The target was a DUF7793 domain-containing protein from Saprospira.

Target sequence: MHTAVIFCDKIVSFVVYKQKNMNPKDEQVDLTAGQVSYLADRRLFSIVVAPTKISAVEAAEFKTTIRAMAKAQEQPIYALFDIRKIKGFSKDGRDYFAHDPKPMGRSAAILVGLGISRIVANFMLGMNKPPYPIKAFSNREKALDWLESQREKIDPDYS

Starting minibinder sequence: SSKARKKYLKIADALDKGKKEEAVAYLDPEERDGFRELLKASEKNGGFSFLTIIIVVLYFILYNL

Modelled complex:
Amino acid sequence: MHTAVIFCDKIVSFVVYKQKNMNPKDEQVDLTAGQVSYLADRRLFSIVVAPTKISAVEAAEFKTTIRAMAKAQEQPIYALFDIRKIKGFSKDGRDYFAHDPKPMGRSAAILVGLGISRIVANFMLGMNKPPYPIKAFSNREKALDWLESQREKIDPDYS
Amino acid sequence: SSKARKKYLKIADALDKGKKEEAVAYLDPEERDGFRELLKASEKNGGFSFLTIIIVVLYFILYNL
């Protein structure tokens, strides 16, 4: 095999090997600042953010990992973001959002603490129309149910 | 899109500096009442870093995925 073919094979083998060995049904990637999972039975992405402050490096890792997993699964991105433990963003982490990539997400739920989900929801109702549906929850299962209902509306062929 | 991102980055920066009314002033009028509720909740639940988290997470999700 040529070096370029071996390098491509190693990258593809690494991704395929990680998927096969981590969970035959579900797939999970551990990152410095949290975890990205694909919930195969539900066809949803679940992101848990660790109790840390997110820099540009960690933000880039999340973005790259979510997009790579979605491409590998050949699935549109319907994702839950569990931010209950996050400690914040560094200035360069906030500035990372100044990038303007083409969005791939179809809908998102954010998981926040009990007692603040209604206040977050009220703020989100006052926001200008987001590019795709986003909603706050305090209950993980209700958030996942809502994401499935959004997929049934937006991508009925995947439902 | 560039305009919306700049607005919310300014809000996050003002909150980091403890400048609540400057953050409110960057919002459209219809956004302000809900935001003031968030401010009250964030003061009970760990200060302005909580609110900055919500703003930045929303923009990360909306404009980077």

Nothing was measured: every structure and outcome described here was computed.

The first design made E31D and G34K in binder helix 3, where E31 lay against target M127 and G34 grazed target F123. Benchmarked against the starting design, it ranked about equally for predicted binding. D31 kept the M127 contact and K34 reached F123, but a salt bridge from binder D13 to target K91 disappeared. Gains and losses may have cancelled, and the starting design remained the current lead.

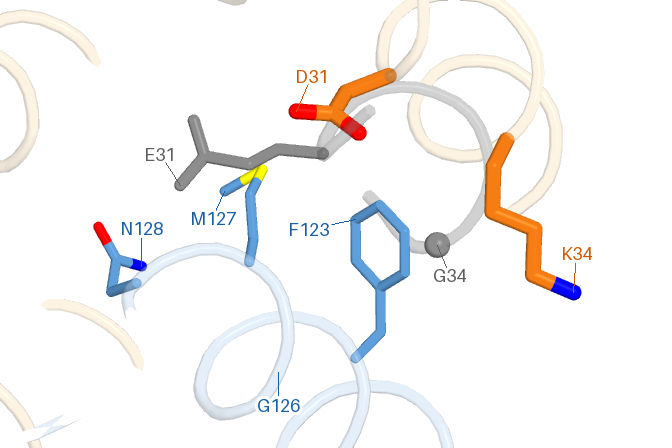
E31D and G34K near target F123, M127 and N128, with old side chains gray, new ones orange and target residues blue. The close-ups each come from a single predicted structure, whose polar contacts are dashed; the text goes by what most predictions agree on, which may be fewer bonds.

I54L and I61V changed helix 4, where I54 touched target V120 and I61 touched target F81, Y132 and I134. Following these substitutions, predicted binding was enhanced. L54 still met V120, while V61 gave up I134 but retained F81 and its backbone hydrogen bond to Y132. The contacts did not explain the gain. Both substitutions entered the current lead.

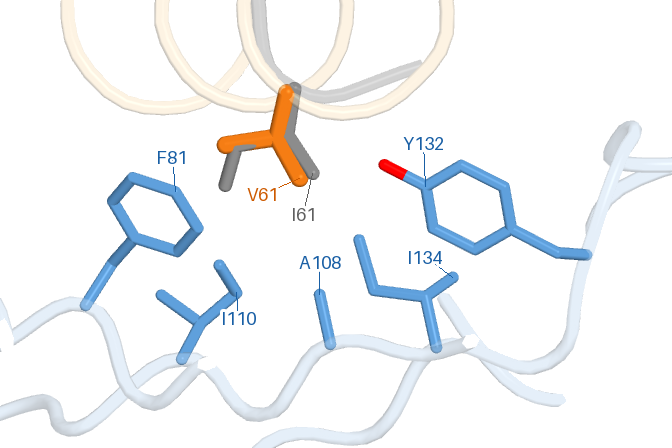
I61V among target F81, Y132 and I134.

E30A removed a helix 3 side chain that hydrogen-bonded to target N128, and L62I altered a helix 4 residue resting on target P130, P131, Y132 and I134. In our computational screen, the pair was predicted to weaken binding. A30 made no lasting contact, I62 lost Y132, and binder D28 and E31 lost their hydrogen bonds to N128. Either the missing polar contacts or isoleucine's different branching could have been responsible.

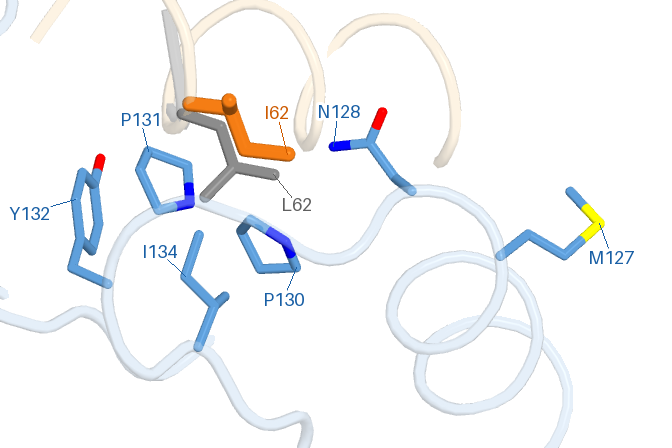
L62I beside target P130, P131, Y132 and I134.

The next design combined Y8W in helix 1 with N64V in helix 4. Y8 had skimmed target M127, while N64 touched target F97 and P101 and hydrogen-bonded to R67 and the F97 backbone. Our calculations indicated that the pair favored complex formation, and this design became the current lead. The binder shifted, setting W8 against target M124 and M127, and V64 among target A59, F62, K63 and F81. Both side chains plausibly buried more nonpolar surface.

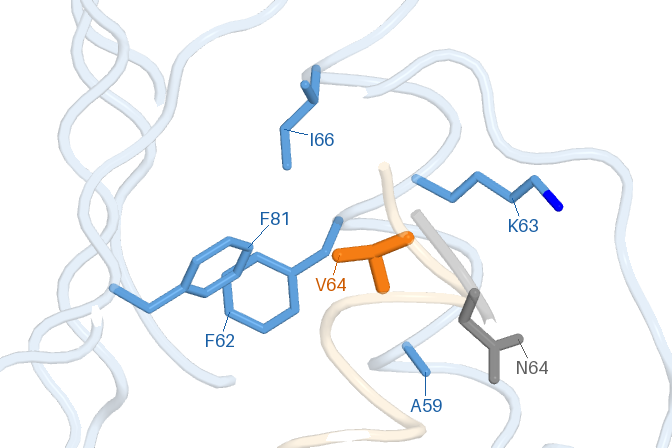
N64V among target A59, F62, K63 and F81, with the old binder overlaid on the new pose.

V57W and V64Y enlarged two helix 4 valines: V57, which contacted target I83, F89 and I110, and V64, which contacted target A59, F62, K63 and F81. The prediction for this pair: probable severe impairment. In an altered pose, W57 gained target F81 and I86 but lost I110, and Y64 only brushed the target. At least one site probably lacked room for an aromatic ring.

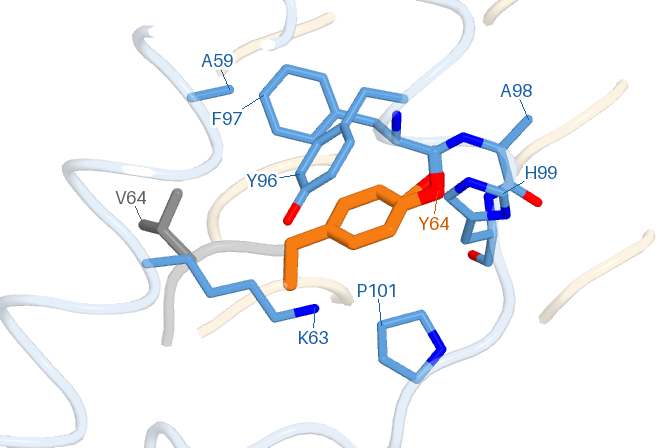
V64Y near target K63, Y96 and F97.

L38Y replaced a helix 3 leucine touching target V120 and F123, and F60P replaced a helix 4 ring surrounded by target I54, A59, F62, F81, F89 and F97. Against the current lead, the design ranked far lower for predicted binding. It could not be placed reliably on the target. Proline likely disrupted the helix and emptied an aromatic pocket, although the tyrosine may also have contributed.

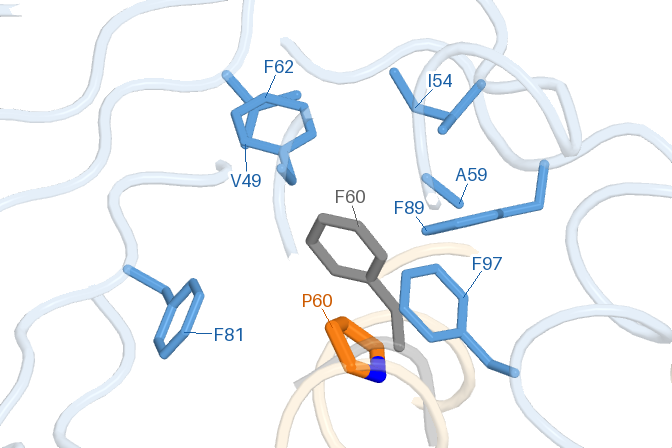
F60P among target F62, F81, F89 and F97.

R5A and Y63F each removed a polar group. In helix 1, R5 formed a salt bridge with target D100 and hydrogen bonds to the nearby backbone; in helix 4, Y63 lay among target A59, K63, Y96, F97 and P101 and hydrogen-bonded to Y96. After these substitutions, modelled binding was enhanced, and both joined the current lead. A5 scarcely reached the target, and F63 kept most of the ring's packing without the bond to Y96. Binder S2 gained a hydrogen bond to the target A98 backbone and binder L54 reached target L125, so losing the long arginine may have let the binder settle differently.

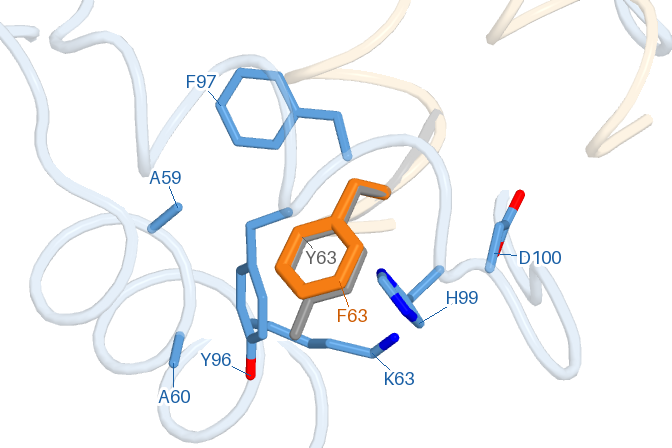
Y63F beside target A59, K63, Y96 and F97.

K6E reversed a helix 1 charge at the edge of target A98, while Y59L replaced a helix 4 tyrosine that leaned on and hydrogen-bonded to target N128. Our screen predicted that the pair would weaken binding. E6 stayed peripheral, and L59 met target F97 instead of N128. The lost hydrogen bond was a plausible cause, though the charge reversal was not tested separately.

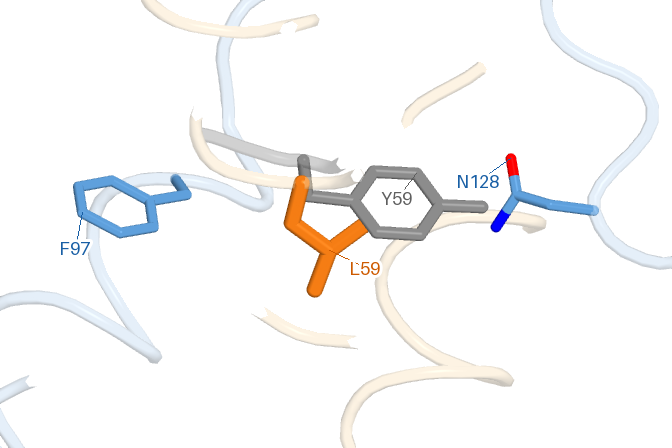
Y59L with target F97 and N128.

I53K and F63Y both fell in helix 4, where I53 lightly touched target I86 and F89, and F63 sat against target A59, K63, Y96 and F97. Our calculations indicated that the pair was roughly neutral toward complex formation, so neither was kept. K53 hydrogen-bonded to the I86 backbone and Y63 regained the bond to Y96, while binder W8 and F35 lost target M124. The new bonds may only have offset lost packing and the cost of shedding water.

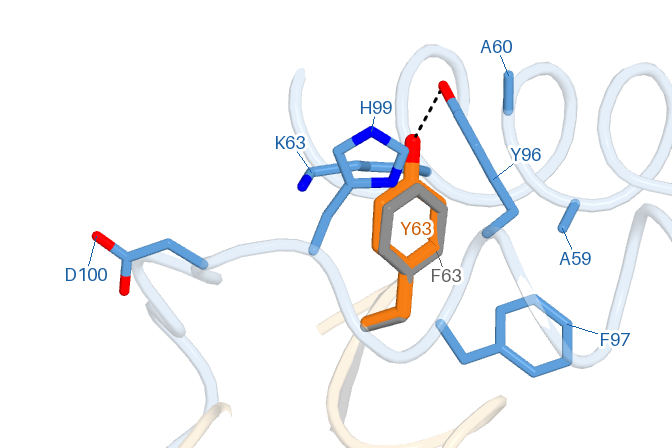
F63Y near target A59, K63, Y96 and F97.

A5S changed a helix 1 residue just within reach of target F97 and A98, and V61M lengthened a helix 4 residue touching target F81. The computed verdict: probable major impairment. S5 had no stable partner, and in a shifted pose M61 left F81 for target L125, N128 and P130. Methionine may have been too long for the space that valine occupied.

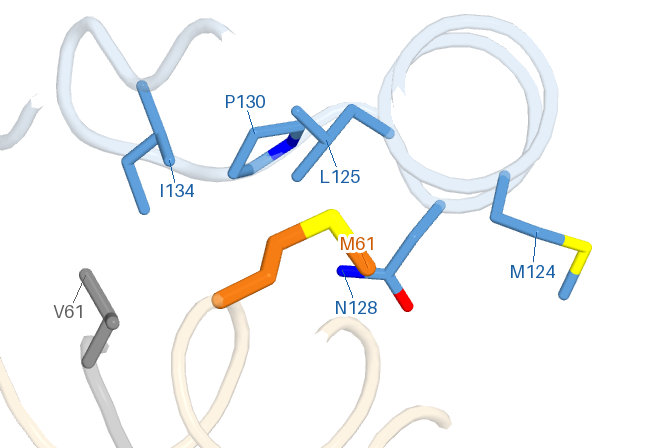
V61M near target L125, N128 and P130, with the old binder overlaid on the new pose.

F35R put a charge in helix 3, where the ring had covered target M124 and M127, and Y59I removed the helix 4 hydrogen bond to target N128. Benchmarked against the current lead, the design ranked far lower for predicted binding. The binder moved, R35 found no steady contact, and I59 lay against target F89, R94 and F97. Arginine probably suited the methionine patch poorly, and an aliphatic residue at position 59 again gave up N128.

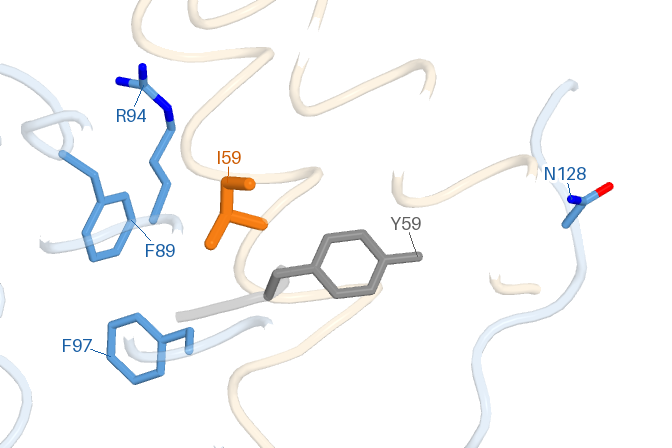
Y59I with target F89, R94, F97 and N128.

L27Y enlarged a loop residue that grazed target M127, while L54N made a helix 4 residue polar where it met target A121, M124 and L125. Following these substitutions, predicted binding was sharply reduced. The pose changed, and although Y27 reached M127 and hydrogen-bonded to target N128, N54 retained only M124. Placing an amide against this nonpolar surface probably cost more than the loop gained.

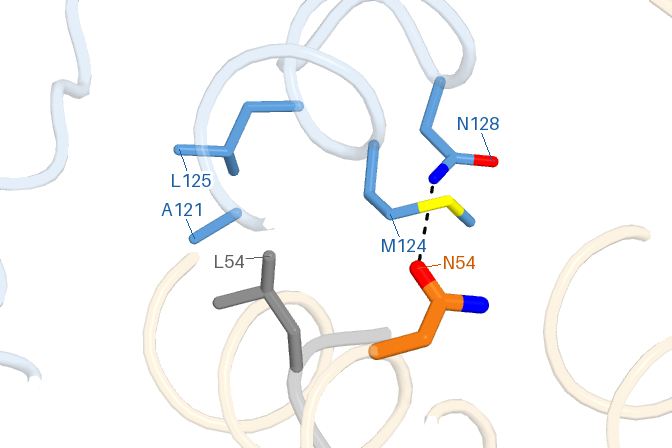
L54N beside target A121, M124 and L125.

L54I and F63Y restored two starting residues in helix 4, where L54 touched target A121, M124 and L125, and F63 touched target A59, K63, Y96 and F97. In our screen, the pair was predicted to leave binding about unchanged, and the current lead stood. I54 kept the same partners and Y63 added its hydrogen bond to Y96. This tolerance hinted that I61V and R5A had mattered more in the earlier gains, though neither was tested alone.

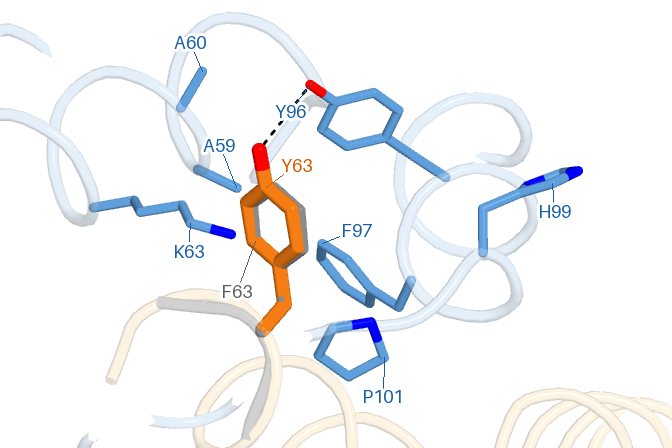
F63Y among target K63, Y96, F97 and P101.

W8M and D16E altered helix 1, where W8 spanned target M124, M127 and N128, and D16 formed a salt bridge with target R94. Our calculations indicated that the pair strongly disfavored complex formation. E16 preserved the salt bridge, but M8 held only N128, and binder F35 and L54 lost contacts along the same target helix. The broad indole may have supported the packing around it.

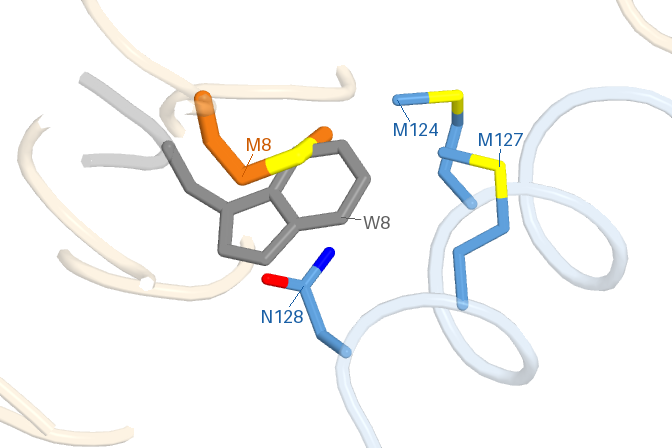
W8M against target M124, M127 and N128.

F35W enlarged the helix 3 ring on target M124 and M127, and Y59H shortened the helix 4 residue bonded to target N128. The predicted effect on binding: probable impairment. W35 kept both methionines, but binder W8 lost M124, and H59 only skimmed target F97 and N128. The larger ring may have crowded W8, or histidine may have been too short to replace tyrosine's hydrogen bond.

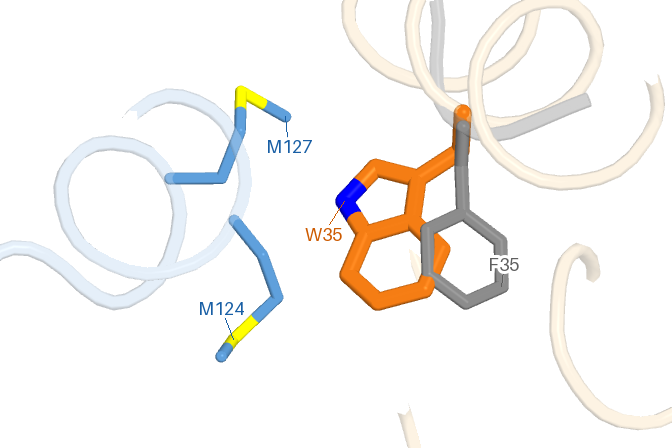
F35W against target M124 and M127.

D16A removed the helix 1 carboxylate paired with target R94, and V61L enlarged the helix 4 residue on target F81. Compared with the current lead, the design ranked lower for predicted binding. A16 no longer held the target, while L61 kept F81 and added target I110. The missing salt bridge was a likely cost, but binder W8 and F35 also lost target M124, so leucine could have disturbed the fit.

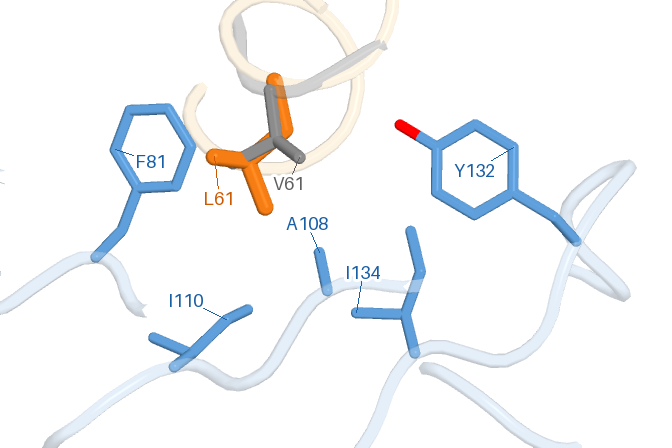
V61L among target F81, A108 and I110.

W8M was then paired with F63R, replacing the helix 1 indole on target M124, M127 and N128 and the helix 4 ring on target A59, K63, Y96 and F97. With these substitutions, modelled binding was greatly reduced. M8 made only glancing contacts, and R63 hydrogen-bonded to the Y96 backbone but brought its positive charge close to target K63. Repulsion probably added to the packing losses seen in both W8M designs.

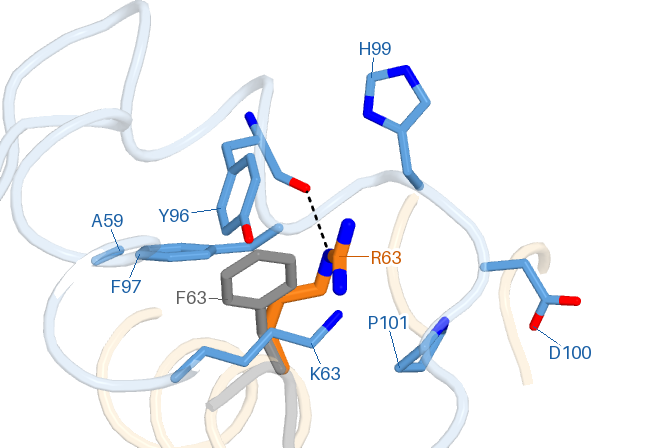
F63R near target K63, Y96, F97 and P101.

The best design overall carried R5A, Y8W, I54L, I61V, Y63F and N64V. It ranked far above the start for predicted binding, and its interface was modelled with confidence.

Final sequence: SSKAAKKWLKIADALDKGKKEEAVAYLDPEERDGFRELLKASEKNGGFSFLTILIVVLYFVLFVL

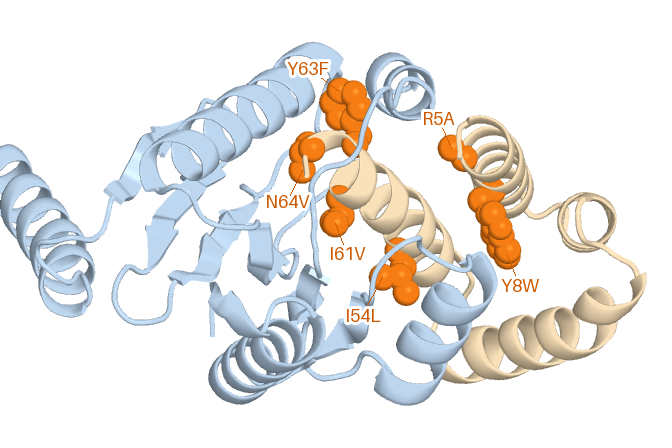
The final complex, with the target pale blue, the binder pale orange and side chains that differ from the start as orange spheres.

The predictions favored a hydrophobic binder helix 4 with side chains sized to their sites, although paired substitutions left each preference an inference. Binder F60 sat among target F62, F81, F89 and F97, flanked by compact valines at 57, 61 and 64, while binder L65 added packing and backbone hydrogen bonds to target M104 and G105. Binder position 54 accepted leucine or isoleucine, and 63 accepted phenylalanine or tyrosine. Along the target helix from V120 to N128, the favored binder residues were W8, F35 and L38 for nonpolar cover and Y59 for its hydrogen bond. An acid at binder position 16 paired with target R94, whereas the salt bridge from binder R5 was dispensable.

The predictions disfavored designs with bulkier residues at binder positions 57, 61 or 64, proline at 60, a polar residue at 54, arginine at 35 or 63, methionine at 8, or a replacement for Y59. Extra hydrogen bonds did not appear to make up for disrupted nonpolar packing.